User: The target is a C40 family peptidase from Oceanithermus sp.

Target sequence: GRRRPGRPRRCARAAIDTSRLERIASAYLGASYRWGATGPDAFDCSGYVGRVYGELGVALPRSTRDLWARLEPVRDLRPGDLVFFSFGGRGVDHVGIYLGNDRFIHANSVKNRVMIERFSAPWYRKVYLGARRVIPARRTSLR

Starting minibinder: MYTKEEALKIFEKLFKKTAGLSREEIEKIMKEYAKKKGINYNNFTEEELMMIQGYLQNYSEDRR

Predicted starting complex, target first:
Amino acid sequence: GRRRPGRPRRCARAAIDTSRLERIASAYLGASYRWGATGPDAFDCSGYVGRVYGELGVALPRSTRDLWARLEPVRDLRPGDLVFFSFGGRGVDHVGIYLGNDRFIHANSVKNRVMIERFSAPWYRKVYLGARRVIPARRTSLR
Amino acid sequence: MYTKEEALKIFEKLFKKTAGLSREEIEKIMKEYAKKKGINYNNFTEEELMMIQGYLQNYSEDRR
Repeated sequence: GRRRPGRPRRCARAAIDTSRLERIASAYLGASYRWGATGPDAFDCSGYVGRVYGELGVALPRSTRDLWARLEPVRDLRPGDLVFFSFGGRGVDHVGIYLGNDRFIHANSVKNRVMIERFSAPWYRKVYLGARRVIPARRTSLR
Repeated sequence: MYTKEEALKIFEKLFKKTAGLSREEIEKIMKEYAKKKGINYNNFTEEELMMIQGYLQNYSEDRR
């Protein structure tokens, strides 16, 4: 038999379980928007992100500005990445979670609900600022 | 589409208690922003309301 070249496993790097992430994120579909809220019945944009990642065992900064400033910038989107926008044109003011396949989930303030929307919709593309990746230090659970 | 009064109701709910913005202050900021962006102040799309929401959010955070 042919021997595969071994790739050493990297120590301590946890991968985000994207199936579990999407399941947790979707459990809050339809929750209301309320500024300052962290769930379970209502959220603001960063409160929603923090709740979802908190249930995966990952503590994140509370505010949209801190998420943007402190998390690892990325160019190639993957499920689980945070997507950031400037709706008002004066710097970052909104965040959601990319789910892959042109979908992101977020607490939409005007529609007053957590919902999935198309990432490529023209208005979101116009106001998009960039993405950040959550890199957990160590997983406590795989599934 | 949203009327001015519907938009004010949304933004009062979002910012009056949590950020201490009076209705008059919200209305003033909305008017100034809508004029600057060329938004019809009497008839807003969802995107235009989201623009105003983001602007008011940063305004409120800068006051803290």

All structures and binding changes here are computed predictions, not measurements.

Binder L49 rests against target V110, and binder D62 forms a salt bridge with target R65. Rate L49I plus D62N as positive, negative or null for affinity.

Reply: Strongly negative, the prediction says. I49 still meets V110, but N62 hardly reaches R65, and packing is lost between binder M50 and target Y124 and between binder Q53 and target S109. Removing the charge opposite R65 probably hurts, though L49I may share the blame.

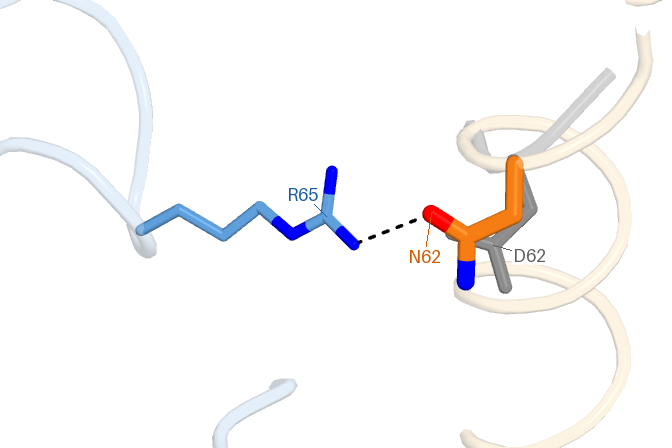
D62N beside target R65, with the old side chain gray, the new one orange and target residues blue. Here and below, any dashes link polar atoms that lie close in one sampled model; the text goes by what most predictions agree on, which may be fewer bonds.

User: Binder E47, in helix 3, lies against target W123. Does E47M, together with L49I beside target V110, weaken the interaction?

Reply: Yes, it is predicted to weaken, so the start remains the baseline. Both new residues keep their partners, and binder Y55 and N58 gain contacts with target R90, but binder S60 leaves target W35. The same M50 and Q53 packing disappears again, hinting that the beta-branched isoleucine shifts how this helix sits.

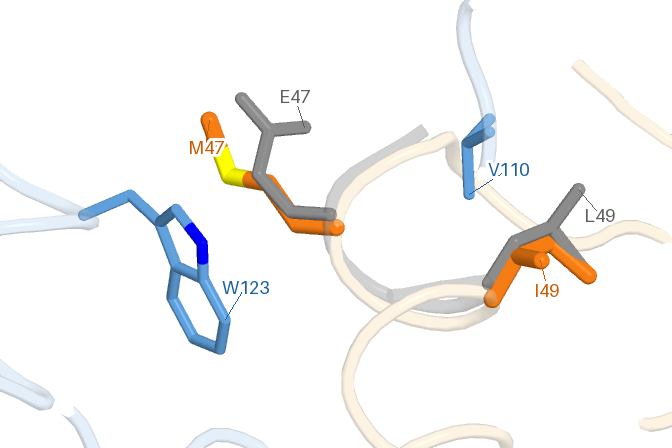
E47M and L49I with target V110 and W123.

User: Binder Q53 hydrogen-bonds to target S109, and binder E61 pairs with target R65. Should Q53L with E61K go into affinity maturation?

Reply: No; the pair severely undermines predicted binding. The binder cannot be placed reliably, so there are no new contacts to read. Leucine's side chain cannot hydrogen-bond, and lysine may repel R65; either could be responsible.

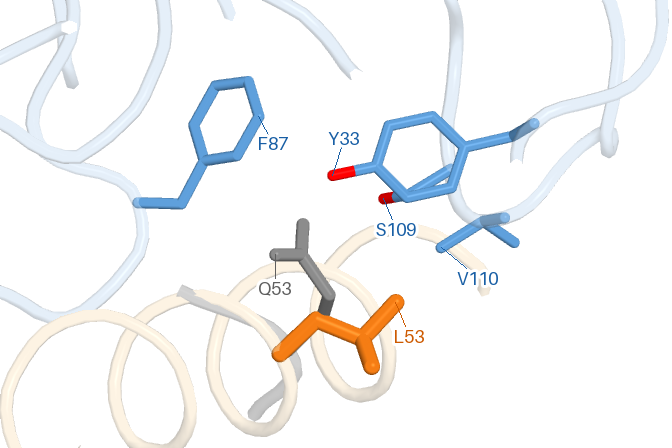
Q53L with target Y33, F87, S109 and V110.

User: Binder L14 in helix 1 touches target Y33, and binder S60 in helix 3 touches target W35. Does L14Q with S60A reduce binding?

Reply: No, predicted binding increases, and this design becomes the baseline. Q14 stays against target Y33 and adds a hydrogen bond to the target's S109 backbone. A60 keeps W35, while binder Q53 gains a hydrogen bond to target Y33. The added bonds may help, as may alanine's preference for helices.

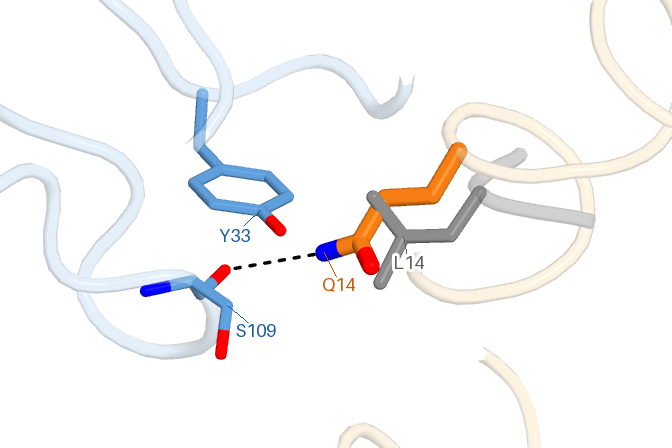
L14Q with target Y33 and S109.

User: Binder M50 nestles among target F87, V110, W123 and Y124. Label M50V as gain, loss or neutral.

Reply: A predicted loss. V50 keeps the other partners but misses Y124. Binder Y2 also leaves V110, although binder T18 gains a hydrogen bond to the target's W35 backbone. This hydrophobic patch seems to suit methionine's length and flexibility better than a short, branched side chain.

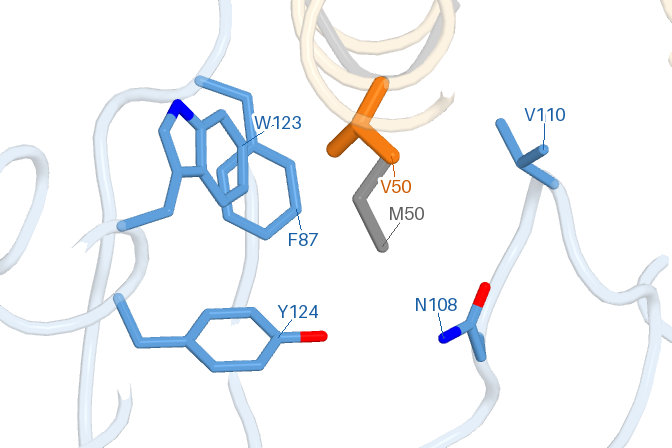
M50V among target F87, V110, W123 and Y124.

User: Binder E46 touches target V110 and forms a salt bridge with target K111, while binder M51 contacts target F87. Do E46R and M51L make a better or a worse binder?

Reply: A much worse one, by prediction. No dependable bound arrangement emerges. Placing a positive charge beside K111 is a plausible cause, but its effect cannot be separated from that of M51L.

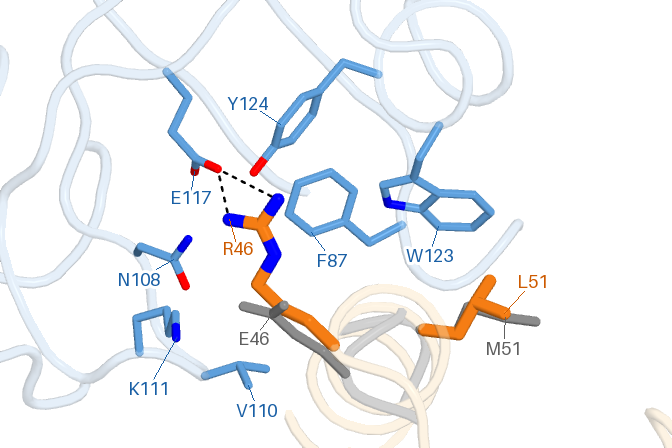
E46R and M51L with nearby target residues, including F87, V110 and K111.

User: Binder Q53 now hydrogen-bonds to target Y33 and S109, and binder Y55 lies along target R90. Rate Q53S with Y55K.

Reply: Very negative, as modelled. S53 keeps only the S109 bond, K55 contacts target G88 instead of R90, and binder Q57 loses its hydrogen bond to the target's D93 backbone. Serine may be too short to span the site, and lysine may be unwelcome beside an arginine.

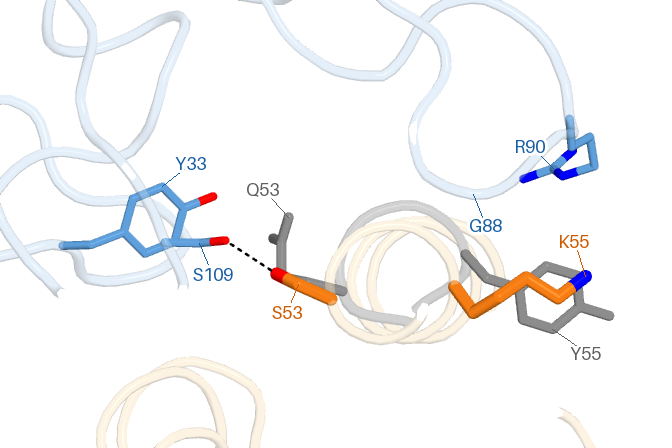
Q53S and Y55K with target Y33, G88, R90 and S109.

User: In the loop after helix 1, binder K17 has no lasting target contact, and binder T18 leans on target W35. Does K17E with T18E weaken the interaction?

Reply: No, the modelled interaction tightens, and both mutations join the baseline. E17 stays clear of the target, and E18 still meets W35. Binder Q14 gains a backbone-to-backbone hydrogen bond with W35, and binder N58 bonds to the target's V92 backbone. Meanwhile, the bonds from Q53 to target Y33 and from Q57 to target D93 disappear. The loop may settle better, or the added negative charge may suit this arginine-rich site.

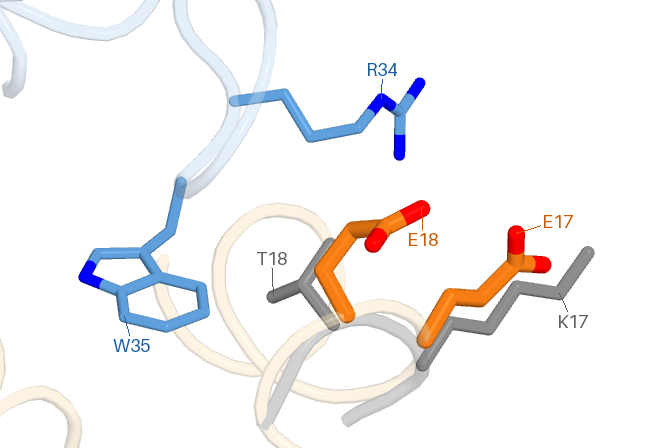
K17E and T18E with target R34 and W35.

User: Binder N43 sits in a loop without a regular target partner. Should N43E go into affinity maturation?

Reply: Optional; predicted binding is about the same, and the baseline keeps N43. E43 finds no partner either, suggesting that extra negative charge does not help just anywhere.

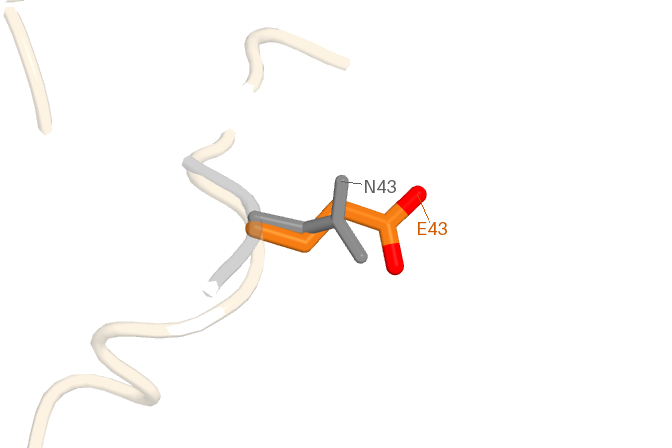
N43E, with no target residue near enough to show.

User: Binder Q57 hydrogen-bonds to target Y33 and touches target W35, while binder E61 rests against target R65. Does Q57R with E61K reduce binding?

Reply: Yes, computed binding falls sharply. R57 keeps the Y33 bond and even forms a salt bridge with target D44, but K61 only grazes target S63 and R65. Binder Q14 loses its backbone bond with W35, and binder A60 loses its packing there. Disturbance around W35 and repulsion from R65 may outweigh the new bridge.

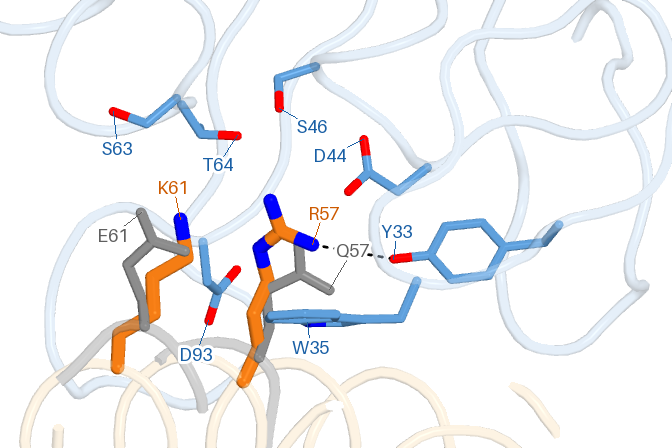
Q57R and E61K with target residues including Y33, W35, D44 and S63.

User: Binder A19 touches target W35, and binder N58 hydrogen-bonds to target R65 and the backbone of target R90 and V92. Label A19L with N58E as gain, loss or neutral.

Reply: A large predicted loss. E58 gives up those bonds and sits close to target D93, where like charges probably repel. L19 scarcely meets W35 despite its size, and the binder's own Y33 stops packing against target G88. Binder Q57 regains its D93 backbone bond, apparently without making up the difference.

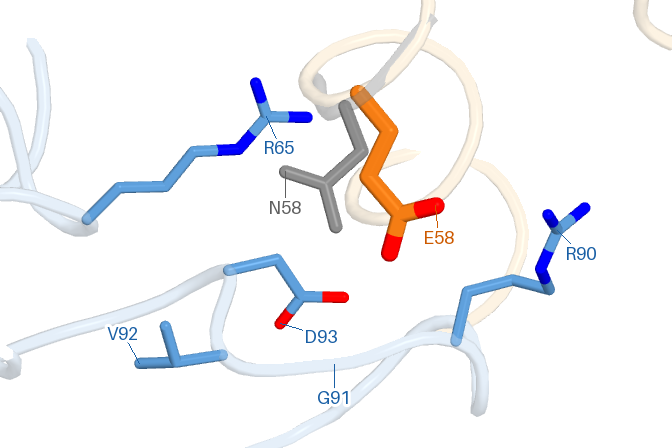
N58E with target R65, R90, V92 and D93.

User: Binder Q14 touches target Y33 and bonds to the backbone of target W35 and S109. Binder G54 just brushes target F87, G88 and D93. Is the binder better or worse with Q14Y and G54N?

Reply: Far worse, according to the prediction. Y14 adds a hydrogen bond to target N112 but loses the one to W35, and N54 presses against F87 and D93. Binder F15 leaves W35, and binder N58 loses its bonds to target R65 and R90. Either larger side chain could be pushing its neighbors out of place.

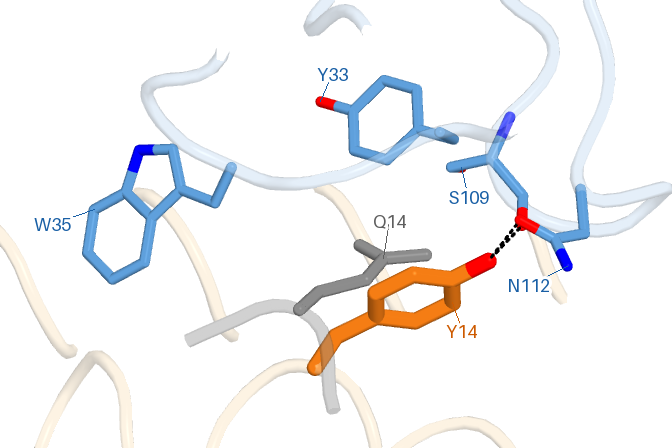
Q14Y with target Y33, W35, S109 and N112.

User: Binder Q57 in the baseline still bonds to target Y33 and lies against target W35. Rate Q57S alone.

Reply: Positive, as predicted, and it enters the baseline. S57 makes only glancing contact with either residue, while binder Q53 recovers its hydrogen bond to target Y33. A smaller side chain may let the surrounding residues fit better, though serine's own contacts do not explain the gain.

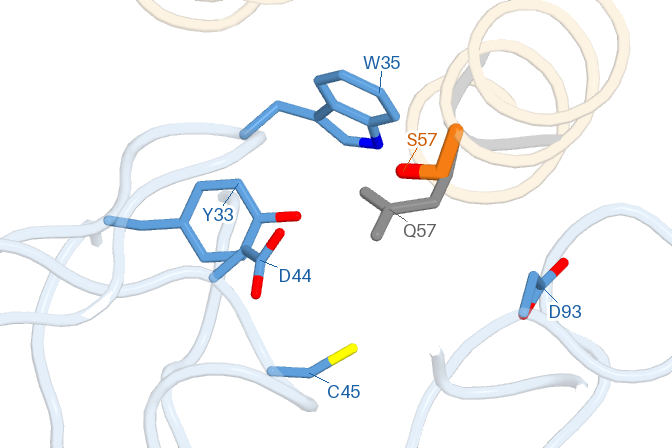
Q57S with target Y33, W35, D44, C45 and D93.

User: Binder Q53 bonds to target Y33 and packs against it and target S109. Binder A60 touches target W35. Does Q53L with A60L weaken the interaction?

Reply: Yes, it is expected to weaken greatly. Both leucines preserve the packing, but the Y33 hydrogen bond goes, and binder M51 loses contact with target W123. The cause could be the missing amide at 53, excess bulk at 60, or both.

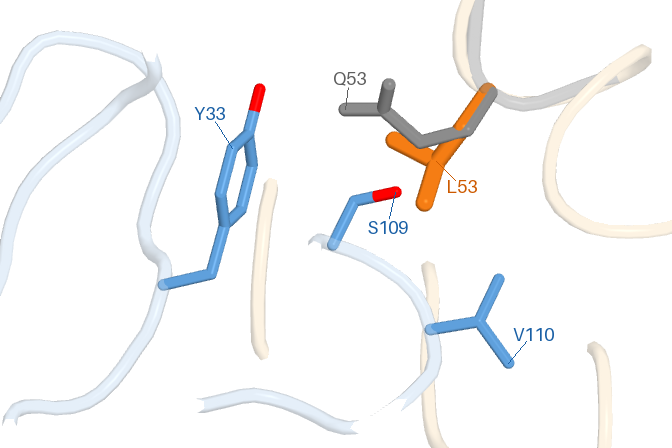
Q53L with target Y33, S109 and V110.

User: Binder R64, at the C-terminus, rests on target W35. Should R64V go into affinity maturation with Q53I, which replaces that same glutamine?

Reply: No; modelled binding suffers badly. I53 touches target S109 but loses target Y33, and V64 has no stable contact. Every design replacing Q53 fares much worse, which suggests that glutamine's length and polarity matter, although each also carries a second mutation.

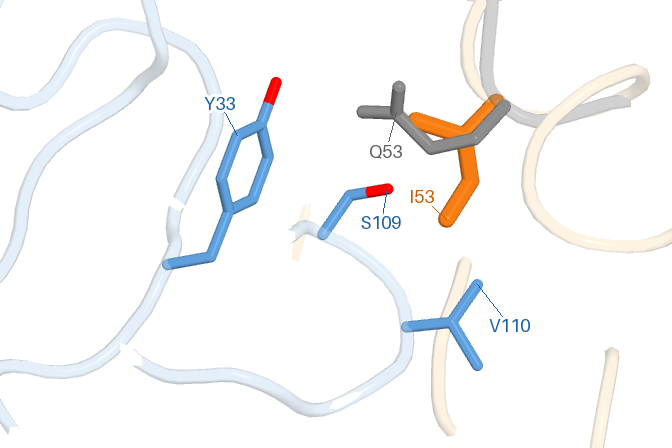
Q53I with target Y33, S109 and V110.

User: Binder Y2 sits against target V110. Does Y2F reduce binding?

Reply: No, predicted binding holds, and the baseline keeps Y2. F2 also meets V110, so the hydroxyl appears dispensable.

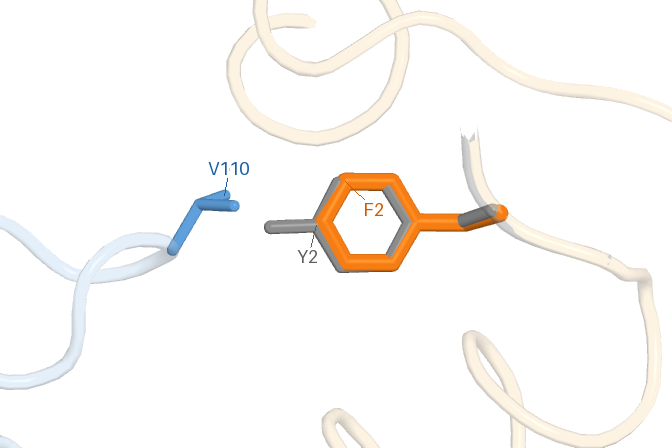
Y2F with target V110.

User: Which design is best overall, and what does this target want from a binder?

Reply: The best carries L14Q, K17E, T18E, Q57S and S60A. It is predicted to bind far better than the start, with a confidently modelled interface.

Final sequence: MYTKEEALKIFEKQFKEEAGLSREEIEKIMKEYAKKKGINYNNFTEEELMMIQGYLSNYAEDRR

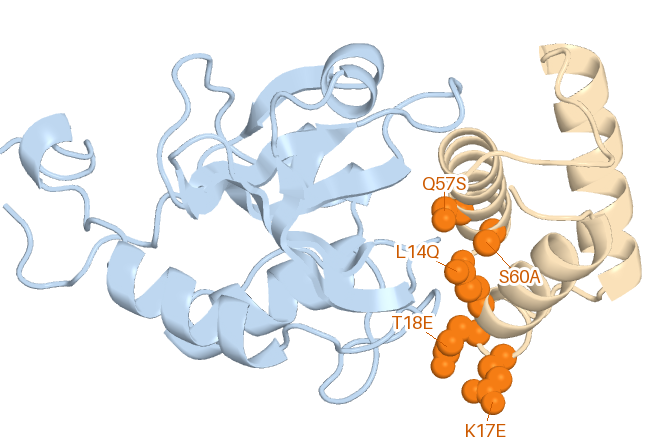
The final complex, with the target pale blue, the binder pale orange and side chains that differ from the start as orange spheres.

The predictions favor an interface carried mainly by binder helix 3. A long hydrophobic side chain at 50 reaches target F87, V110, W123 and Y124, with binder M51 alongside. Neutral amides suit the polar sites: binder Q53 by target Y33 and S109, and binder N58 by target R65 and the R90 and V92 backbone. Acidic residues face the target's positive charges, with binder E46 at K111, E61 at R65, and D62 at R65 and R90.

Around target W35, the favored design places binder Q14, F15, E18, A19, A60 and R64, with a small serine at 57. Only Q57S shows its benefit alone; the other retained mutations come in pairs.

The predictions disfavor shortening binder M50 to valine. On the less certain evidence of paired mutations, they also argue against positive charge at binder positions 46, 55, 57 or 61, an acid at 58, isoleucine at 49, replacing Q53 or D62, and extra bulk at 14, 19, 54 or 60.